# Fitting a helical minibinder to FliW

How do you cover a greasy patch when its rim is full of charge? That was the problem posed by this site on FliW, a flagellar assembly factor from Halobacteroidaceae, where aromatic and aliphatic side chains lay among loops carrying both acids and bases.

Here is the target: MRIETTRFGEIEVSEEEIIIFHQGLYGFKDEKQFMLIEDQETDFFWLQAVHNPDLAFVVTEPWAFCQTYEFDLKESVKRELKINGQEDVLVINIVVVPDNPKEMTMNLKAPLVINKRERIGRQIILEDTSYPVKFKLFSDRDNRKVAGNKKVAGNG

And here is the starting minibinder, 65 residues long: MRRSRMRRIAKRLERLASQQFPGMGSERIKEVVERLMPILEDSADDEDEEKILAMMLLYLKIYFR

Modelled complex:
């Protein structure tokens, strides 16, 4: 089928490329059908709403910026997504690109979890972790090791 | 050394941007890249050059479509 997108114009989409988010995304509960479009020359993808030409999220795999990123999926989420092993799972996180590019961030608190085989996904919130909503992608000297030093050593 | 790395990254970004935005004039591309250079100077010396380029090109694609 053909869909309209503001960024990519009219594109051809097969049903195998569509990912269903039955609960939508936070702030966009009515948009349930998305597809991933690789952004040329970058490590990023666009999560494009199939039925809303103007709605697309910048996403990336979190390990590109946070090598120690990890979390357990609740059993209810595994059942909802029909996840039987890690090889079925794709994890992507929304990136916010503001007017000042130094403030580019990734939402580590609320990853998107996708079953690649079943083509269904869900945005979850990692309530029991200290992962930030605004994890800076551009390191400065004080912040560049957040990814490698995300232990709860001080559990404070 | 840091300056020569930054100049190399700037020239690579200008070349990539020229390919992605053929309708944008070269002077505007150079101006935009020059505004991004302070961010590159703030990057750690061990930051992956390819990662920096990917993020900067993504930024340009969003704001200069």
């Amino acid at each position: 089928m053909r869909i309209e997108t503001t960024r990519f114009g009219e594109i051809e989409v097969s049903e195998e490329e569509i990912i269903i988010f039955h609960q939508g995304l936070y702030g966009f509960k009515d948009e349930k059908q998305f597809m991933l479009i690789e952004d040329q020359e970058t490590d990023f993808f666009w999560l494009q709403a199939v039925h809303n030409p103007d709605l697309a999220f910048v996403v990336t795999e979190p390990w590109a910026f946070c090598q120690t990123y990890e979390f357990d999926l609740k059993e209810s989420v595994k059942r909802e997504l029909k996840i039987n092993g890690q090889e079925d799972v794709l994890v992507i996180n929304i990136v916010v690109v503001p007017d000042n590019p130094k403030e580019m961030t990734m939402n580590l608190k609320a990853p998107l979890v996708i079953n690649k085989r079943e083509r269904i996904g869900r945005q979850i919130i990692l309530e029991d972790t200290s992962y930030p909503v605004k994890f800076k992608l551009f390191s400065d000297r004080d912040n560049r090791k957040v990814a490698g030093n995300k232990k709860v050593a001080g559990n404070g | 050394m840091r300056r020569s790395r930054m100049r190399r990254i700037a020239k690579r970004l200008e070349r990539l941007a020229s390919q992605q935005f053929p309708g944008m004039g070269s002077e505007r591309i150079k101006e935009v890249v020059e505004r991004l250079m302070p961010i590159l100077e703030d990057s750690a010396d061990d930051e992956d050059e390819e990662k920096i380029l990917a993020m900067m090109l993504l930024y340009l694609k969003i704001y200069f479509r």

The binder's third helix made most of the contacts, meeting target F44, W46, V58, F65 and M104 and the loop from V97 to P101. Every structure and binding outcome I will describe was predicted by computer, from a model's assessment of the interface, and none was measured.

A script chose the mutations. Each candidate was built on, and compared with, the best design so far, which I'll call the template. Try guessing as we go.

## Y59W+Y63Q

We began in helix 3, where binder Y59 lay against target D99, P101 and M104, and binder Y63 against V97, P98 and D99. Both tyrosines hydrogen-bonded to that loop's backbone.

The candidate was predicted to bind more tightly and became the template. W59 covered target V97, D99 and P101 and hydrogen-bonded to the P98 and D99 backbone, while Q63 only grazed the loop. Binder K61 also gained a salt bridge to target E41. The broad indole plausibly suited this loop, although the mutations were not separated here.

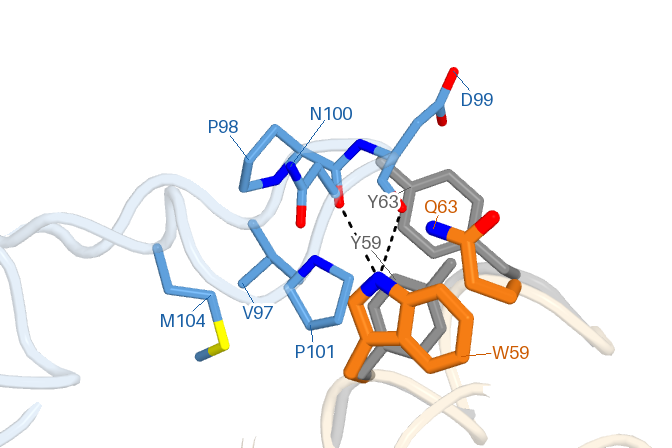
Y59W+Y63Q beside target V97 to P101 and M104, with old side chains gray, new ones orange and target residues blue. In every panel, a dashed line is a polar contact in that particular model; the text counts only contacts that most of the models share.

## Q20G+D45N+L57I

Binder Q20, in helix 1, brushed target E41, and loop residue D45 had no lasting partner. L57, in helix 3, rested on target E41 and T42.

Computed binding went down, so the template stayed. I57 kept only T42, neither G20 nor N45 engaged the target, and binder D42 lost its salt bridge to target K102. Reduced packing or a helix loosened by glycine could have been responsible.

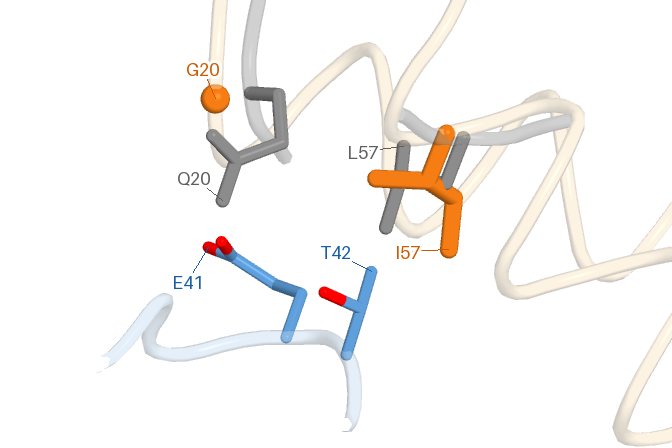
L57I and Q20G with target E41 and T42.

## L58K

Next came a single mutation in the middle of helix 3, where the template's L58 leaned on target F44.

This was expected to be a far weaker binder, and it was dropped. The model could not place it reliably, so I have no new contacts to describe. The likely difficulty was the cost of stripping water from a charged amine in hydrophobic surroundings.

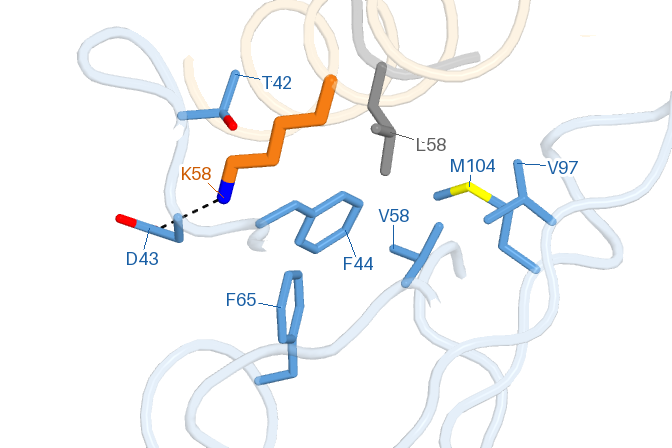
L58K among target residues including F44, V58, V97 and M104.

## I39F+E41L

Over in helix 2, binder I39 touched target P101, K102 and F138. The binder's own E41 made a backbone hydrogen bond to target R141.

The modelled interaction got much weaker, and the pair was discarded. F39 retained P101 and K102 but not F138, and L41 had no stable contact. Perhaps the rigid ring fitted poorly, though I cannot divide the blame between the mutations.

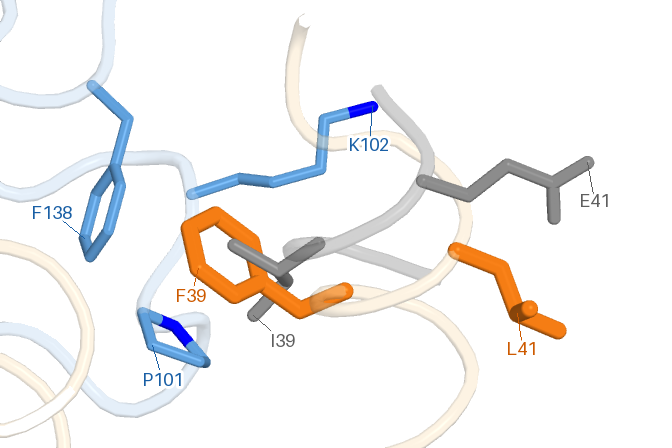
I39F+E41L with target P101, K102 and F138.

## K51W+L58D+R65K

In helix 3, binder K51 lay on target F65 and hydrogen-bonded to the A64 backbone, while L58 met target F44. The binder's terminal R65 just reached target R7.

The combination was predicted to be strongly deleterious and was not kept. No trustworthy bound arrangement emerged. Given the lysine result, I suspect the charge at position 58, but the other mutations may have contributed.

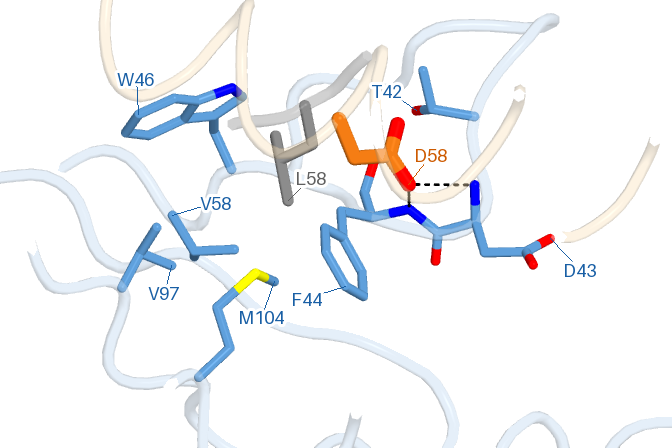
L58D amid target residues including F44, W46, V58 and M104.

## L58I

Here binder L58, still resting on target F44, was exchanged for its isomer, moving the side chain's branch closer to the backbone.

Computed binding went up, and I58 entered the template. It contacted target F44, W46 and V58. Elsewhere, binder E47 gained a salt bridge to target R144, and the contact with target M104 passed from binder M55 to W59. With size and greasiness essentially unchanged, shape was the likely advantage.

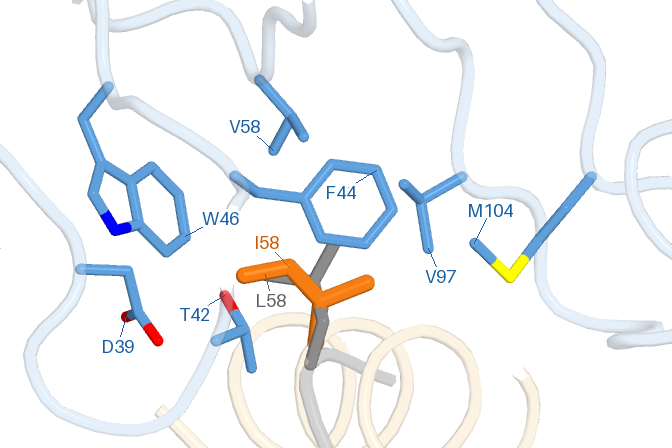
L58I and its target neighbours, including F44, W46 and V58.

## Q63E+R65Y

Near the binder's C-terminus, Q63 skimmed target P98 and D99. R65 sat against target R7 despite their shared positive charge.

This candidate was predicted to bind much more weakly and was set aside. Y65 lay along target T6 and R7, but E63 brought a negative charge close to target D99. That repulsion may have outweighed any relief near R7, though neither mutation was tried alone.

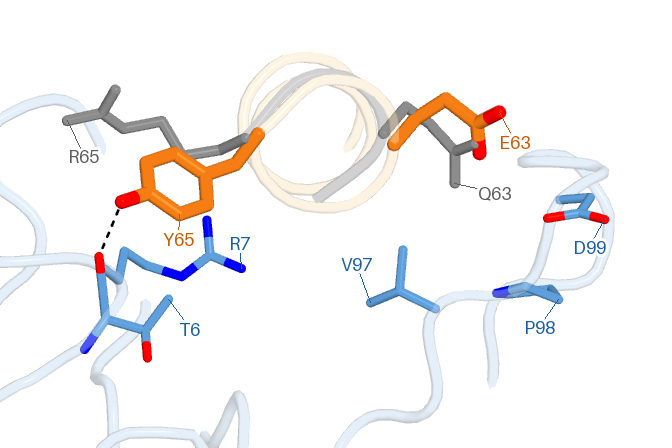
Q63E+R65Y with target T6, R7 and V97 to D99.

## A54K+M55V

Back in helix 3, little A54 sat against target T42 and F44. Its neighbour M55 reached target F44, F65, L137 and F138.

The modelled interaction got weaker, leaving the template unchanged. K54 formed a salt bridge with target D43 but left F44, while V55 kept methionine's partners and added M104. Helix 2 contacts also rearranged, with binder L40 replacing I39 on target P101 and F138. This candidate alone could not tell us which mutation was costly.

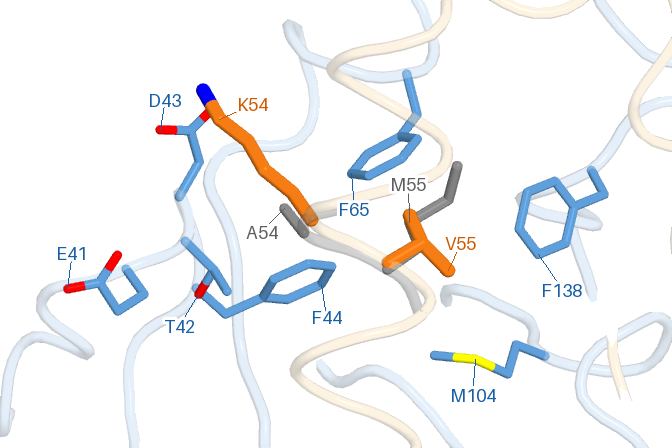
A54K+M55V near target T42, D43, F44, F65, M104 and F138.

## A54K

Now the lysine came by itself, replacing the binder alanine that touched target T42 and F44.

It was predicted to be deleterious, and alanine stayed. Again K54 kept T42, paired with D43 and lost F44. Binder I39 also left target F138, and binder E47 lost its bridge to R144. My reading is that a new salt bridge, competing with water, did not repay the contacts given up.

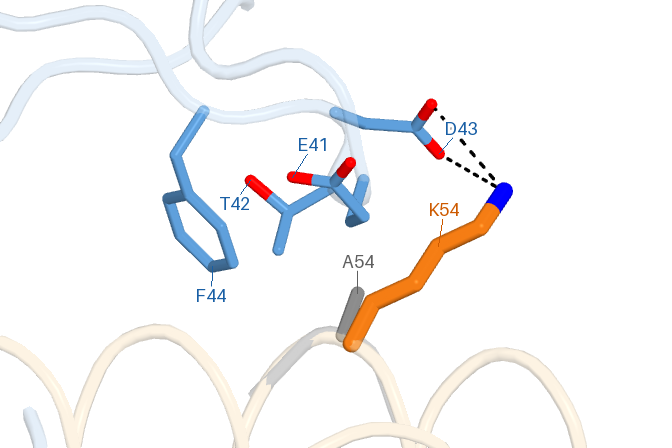
A54K beside target E41, T42, D43 and F44.

## R3E+I58M

Binder R3, in helix 1, had no persistent contact with FliW. I58 was nestled against target F44, W46 and V58.

The result was expected to be a weaker binder and was not adopted. E3 stayed clear of the target, while M58 kept isoleucine's partners and added D39. The contacts therefore did not explain the loss. Methionine's flexibility or the charge reversal in helix 1 might have mattered.

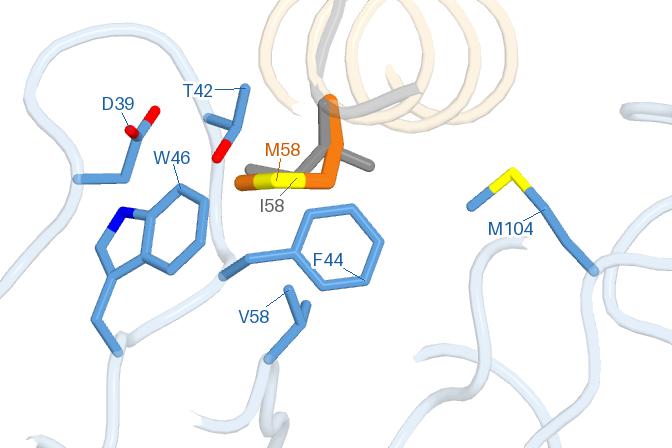
I58M with target residues including D39, F44, W46 and V58.

## D46K

This mutation reversed a charge in the binder loop before helix 3, where the template's D46 had no regular target partner.

Computed binding fell, so aspartate remained. K46 found no partner either. Other contacts shifted both ways: binder Q20, M55 and M56 made gains, while I39 lost target F138. They offered no clear explanation, although nearby target R144 might have disfavored another positive charge.

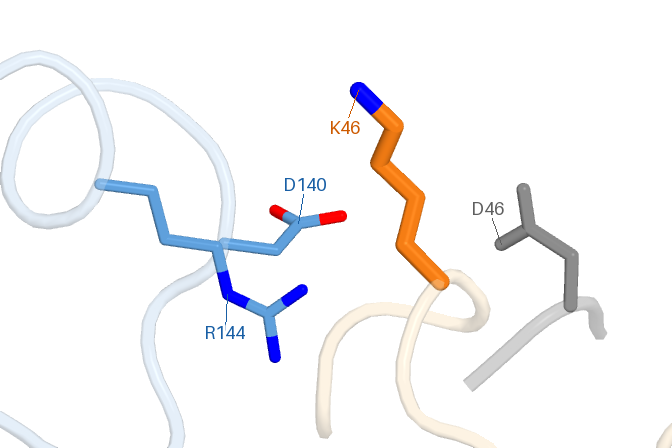
D46K near target D140 and R144, with the old binder overlaid on the new pose.

## W59N

Binder W59 spanned target V97, D99, P101 and M104 and hydrogen-bonded to the loop backbone. Asparagine offered a hydrogen-bond donor on a smaller frame.

The candidate was predicted to bind far more weakly, and tryptophan was retained. The model settled on no dependable complex. Presumably a small amide could supply neither the indole's reach nor its nonpolar surface.

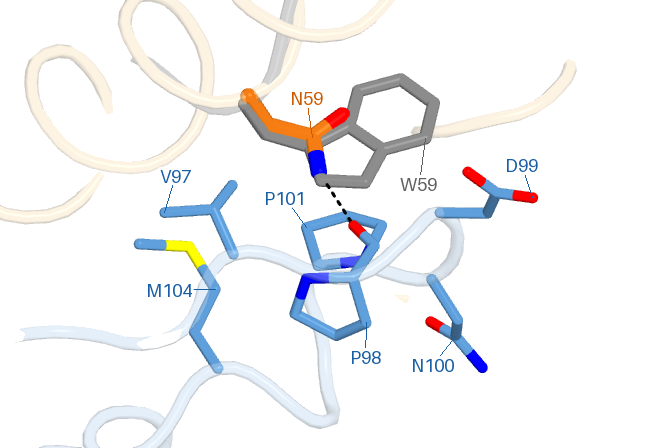
W59N at target V97 to P101 and M104.

## S43L+A54K

Binder S43, in the loop after helix 2, made only glancing contact with target S139. A54, you'll recall, rested on target T42 and F44.

Together the mutations were predicted to be neutral, and the template stood. L43 reached target F138, as did binder E47, while K54 again traded F44 for D43. Since A54K alone had lowered computed binding on this same template, S43L apparently compensated, probably by laying leucine against the aromatic ring.

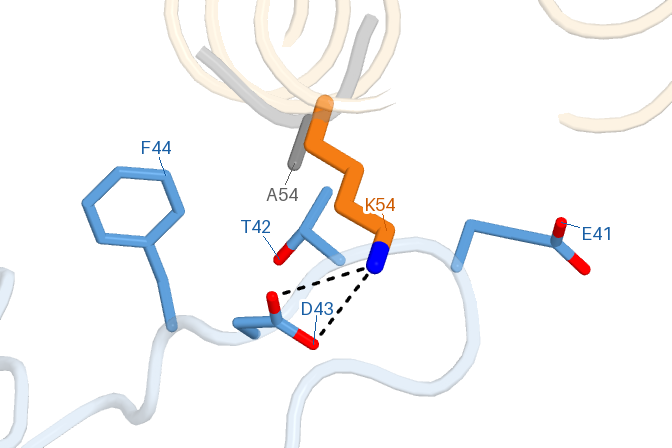
A54K facing the target stretch from E41 to F44.

## S43D+A54P+L57F

This candidate changed binder S43, at the fringe of target S139, and two helix 3 residues: A54, on target T42 and F44, and L57, on target E41 and T42.

Computed binding dropped sharply, and nothing was carried forward. D43 on the binder made no lasting contact, P54 kept only T42, and F57 retained leucine's partners. Proline, which cannot donate a helical backbone hydrogen bond, was the natural suspect, but it was never isolated.

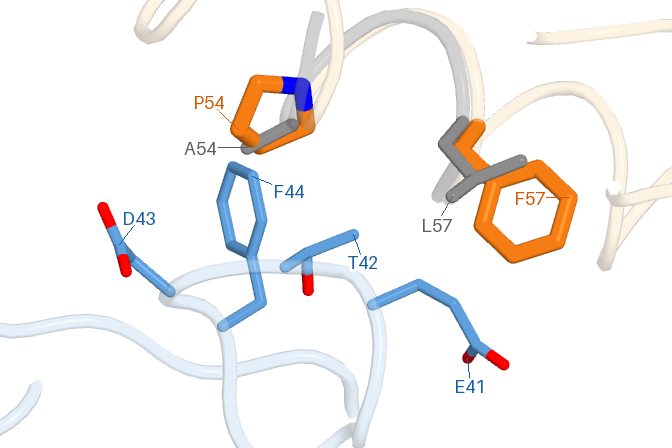
A54P and L57F alongside target E41 to F44.

## M6W+S43L+M55V

Binder M6, in helix 1, had no steady hold on the target. S43 lightly touched target S139, and M55 lay among target F44, F65, L137 and F138.

This set was predicted to be beneficial and became the template. L43 settled on target F138, V55 added M104 to methionine's contacts, and W6 remained unengaged. Binder E47 gave up target R144 for F138 and a hydrogen bond to the S139 backbone. The earlier comparison made S43L a plausible contributor, but each mutation's share remained unknown.

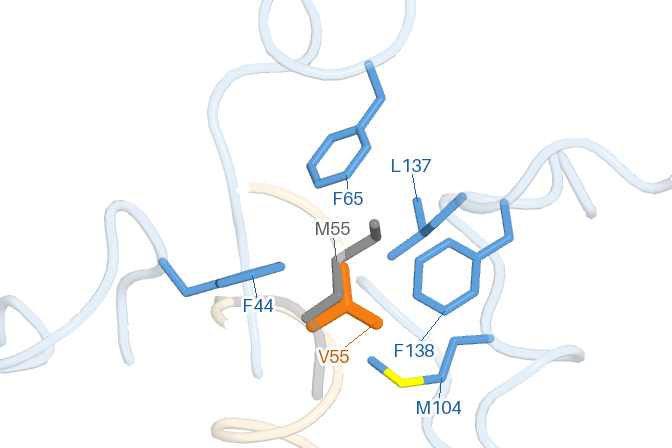
M55V among target F44, F65, M104, L137 and F138.

## I52L+A54K

In this template's third helix, I52 touched target F138 and A54 touched target T42.

The modelled interaction became much weaker, and both mutations were rejected. L52 still met F138, and K54 made its familiar bridge to target D43. However, binder K51 lost target F138 and its hydrogen bond to the L137 backbone, and binder V55 lost L137 too. The pair may have eased the helix away from that loop.

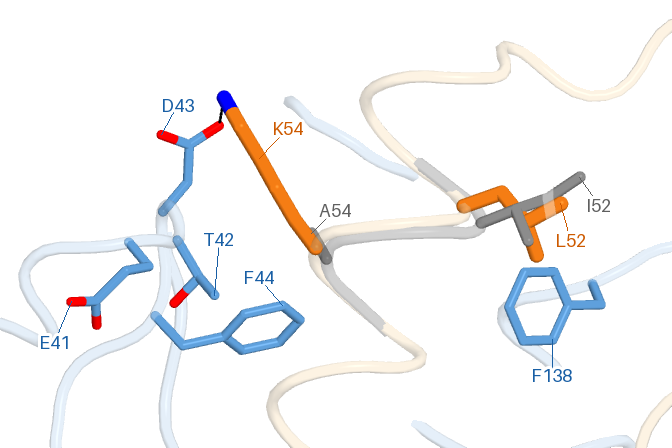
I52L+A54K with target E41 to F44 and F138.

## The design carrying M6W+S43L+M55V+L58I+Y59W+Y63Q

The best design overall combined Y59W+Y63Q, L58I and M6W+S43L+M55V. It was predicted to bind far more tightly than the start, with a confidently modelled interface.

Here is its sequence: MRRSRWRRIAKRLERLASQQFPGMGSERIKEVVERLMPILEDLADDEDEEKILAVMLIWLKIQFR

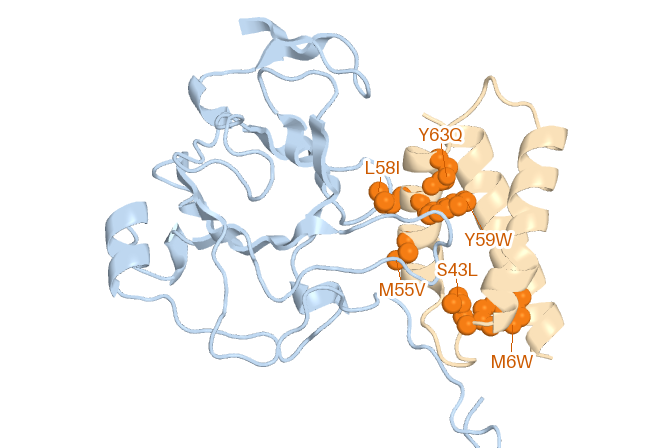
The whole final complex, with FliW pale blue, the binder pale orange and side chains that differ from the start as orange spheres.

So what did FliW want? The predictions favored a hydrophobic face on helix 3, anchored at binder positions 58 and 59. At 58, they preferred isoleucine against target F44, W46 and V58. At 59, they favored tryptophan, which both covered the target's V97 to P101 loop and hydrogen-bonded to its backbone.

Around those anchors, the favored binder kept a small alanine at 54, nonpolar side chains at 55 and 62, isoleucine at 39 against target P101, and aliphatic residues at 43 and 52 against target F138. Its salt bridges lay at the rim, from binder K61 to target D39 and E41, and from binder D42 to target K102.

The predictions argued against charge at binder position 58, a small polar residue at 59, and lysine at 46 or 54. Proline at 54 and an acid at 63 also looked risky, though they appeared only in combinations. Above all, the predictions favored preserving the nonpolar fit, even when giving some of it up bought a new salt bridge.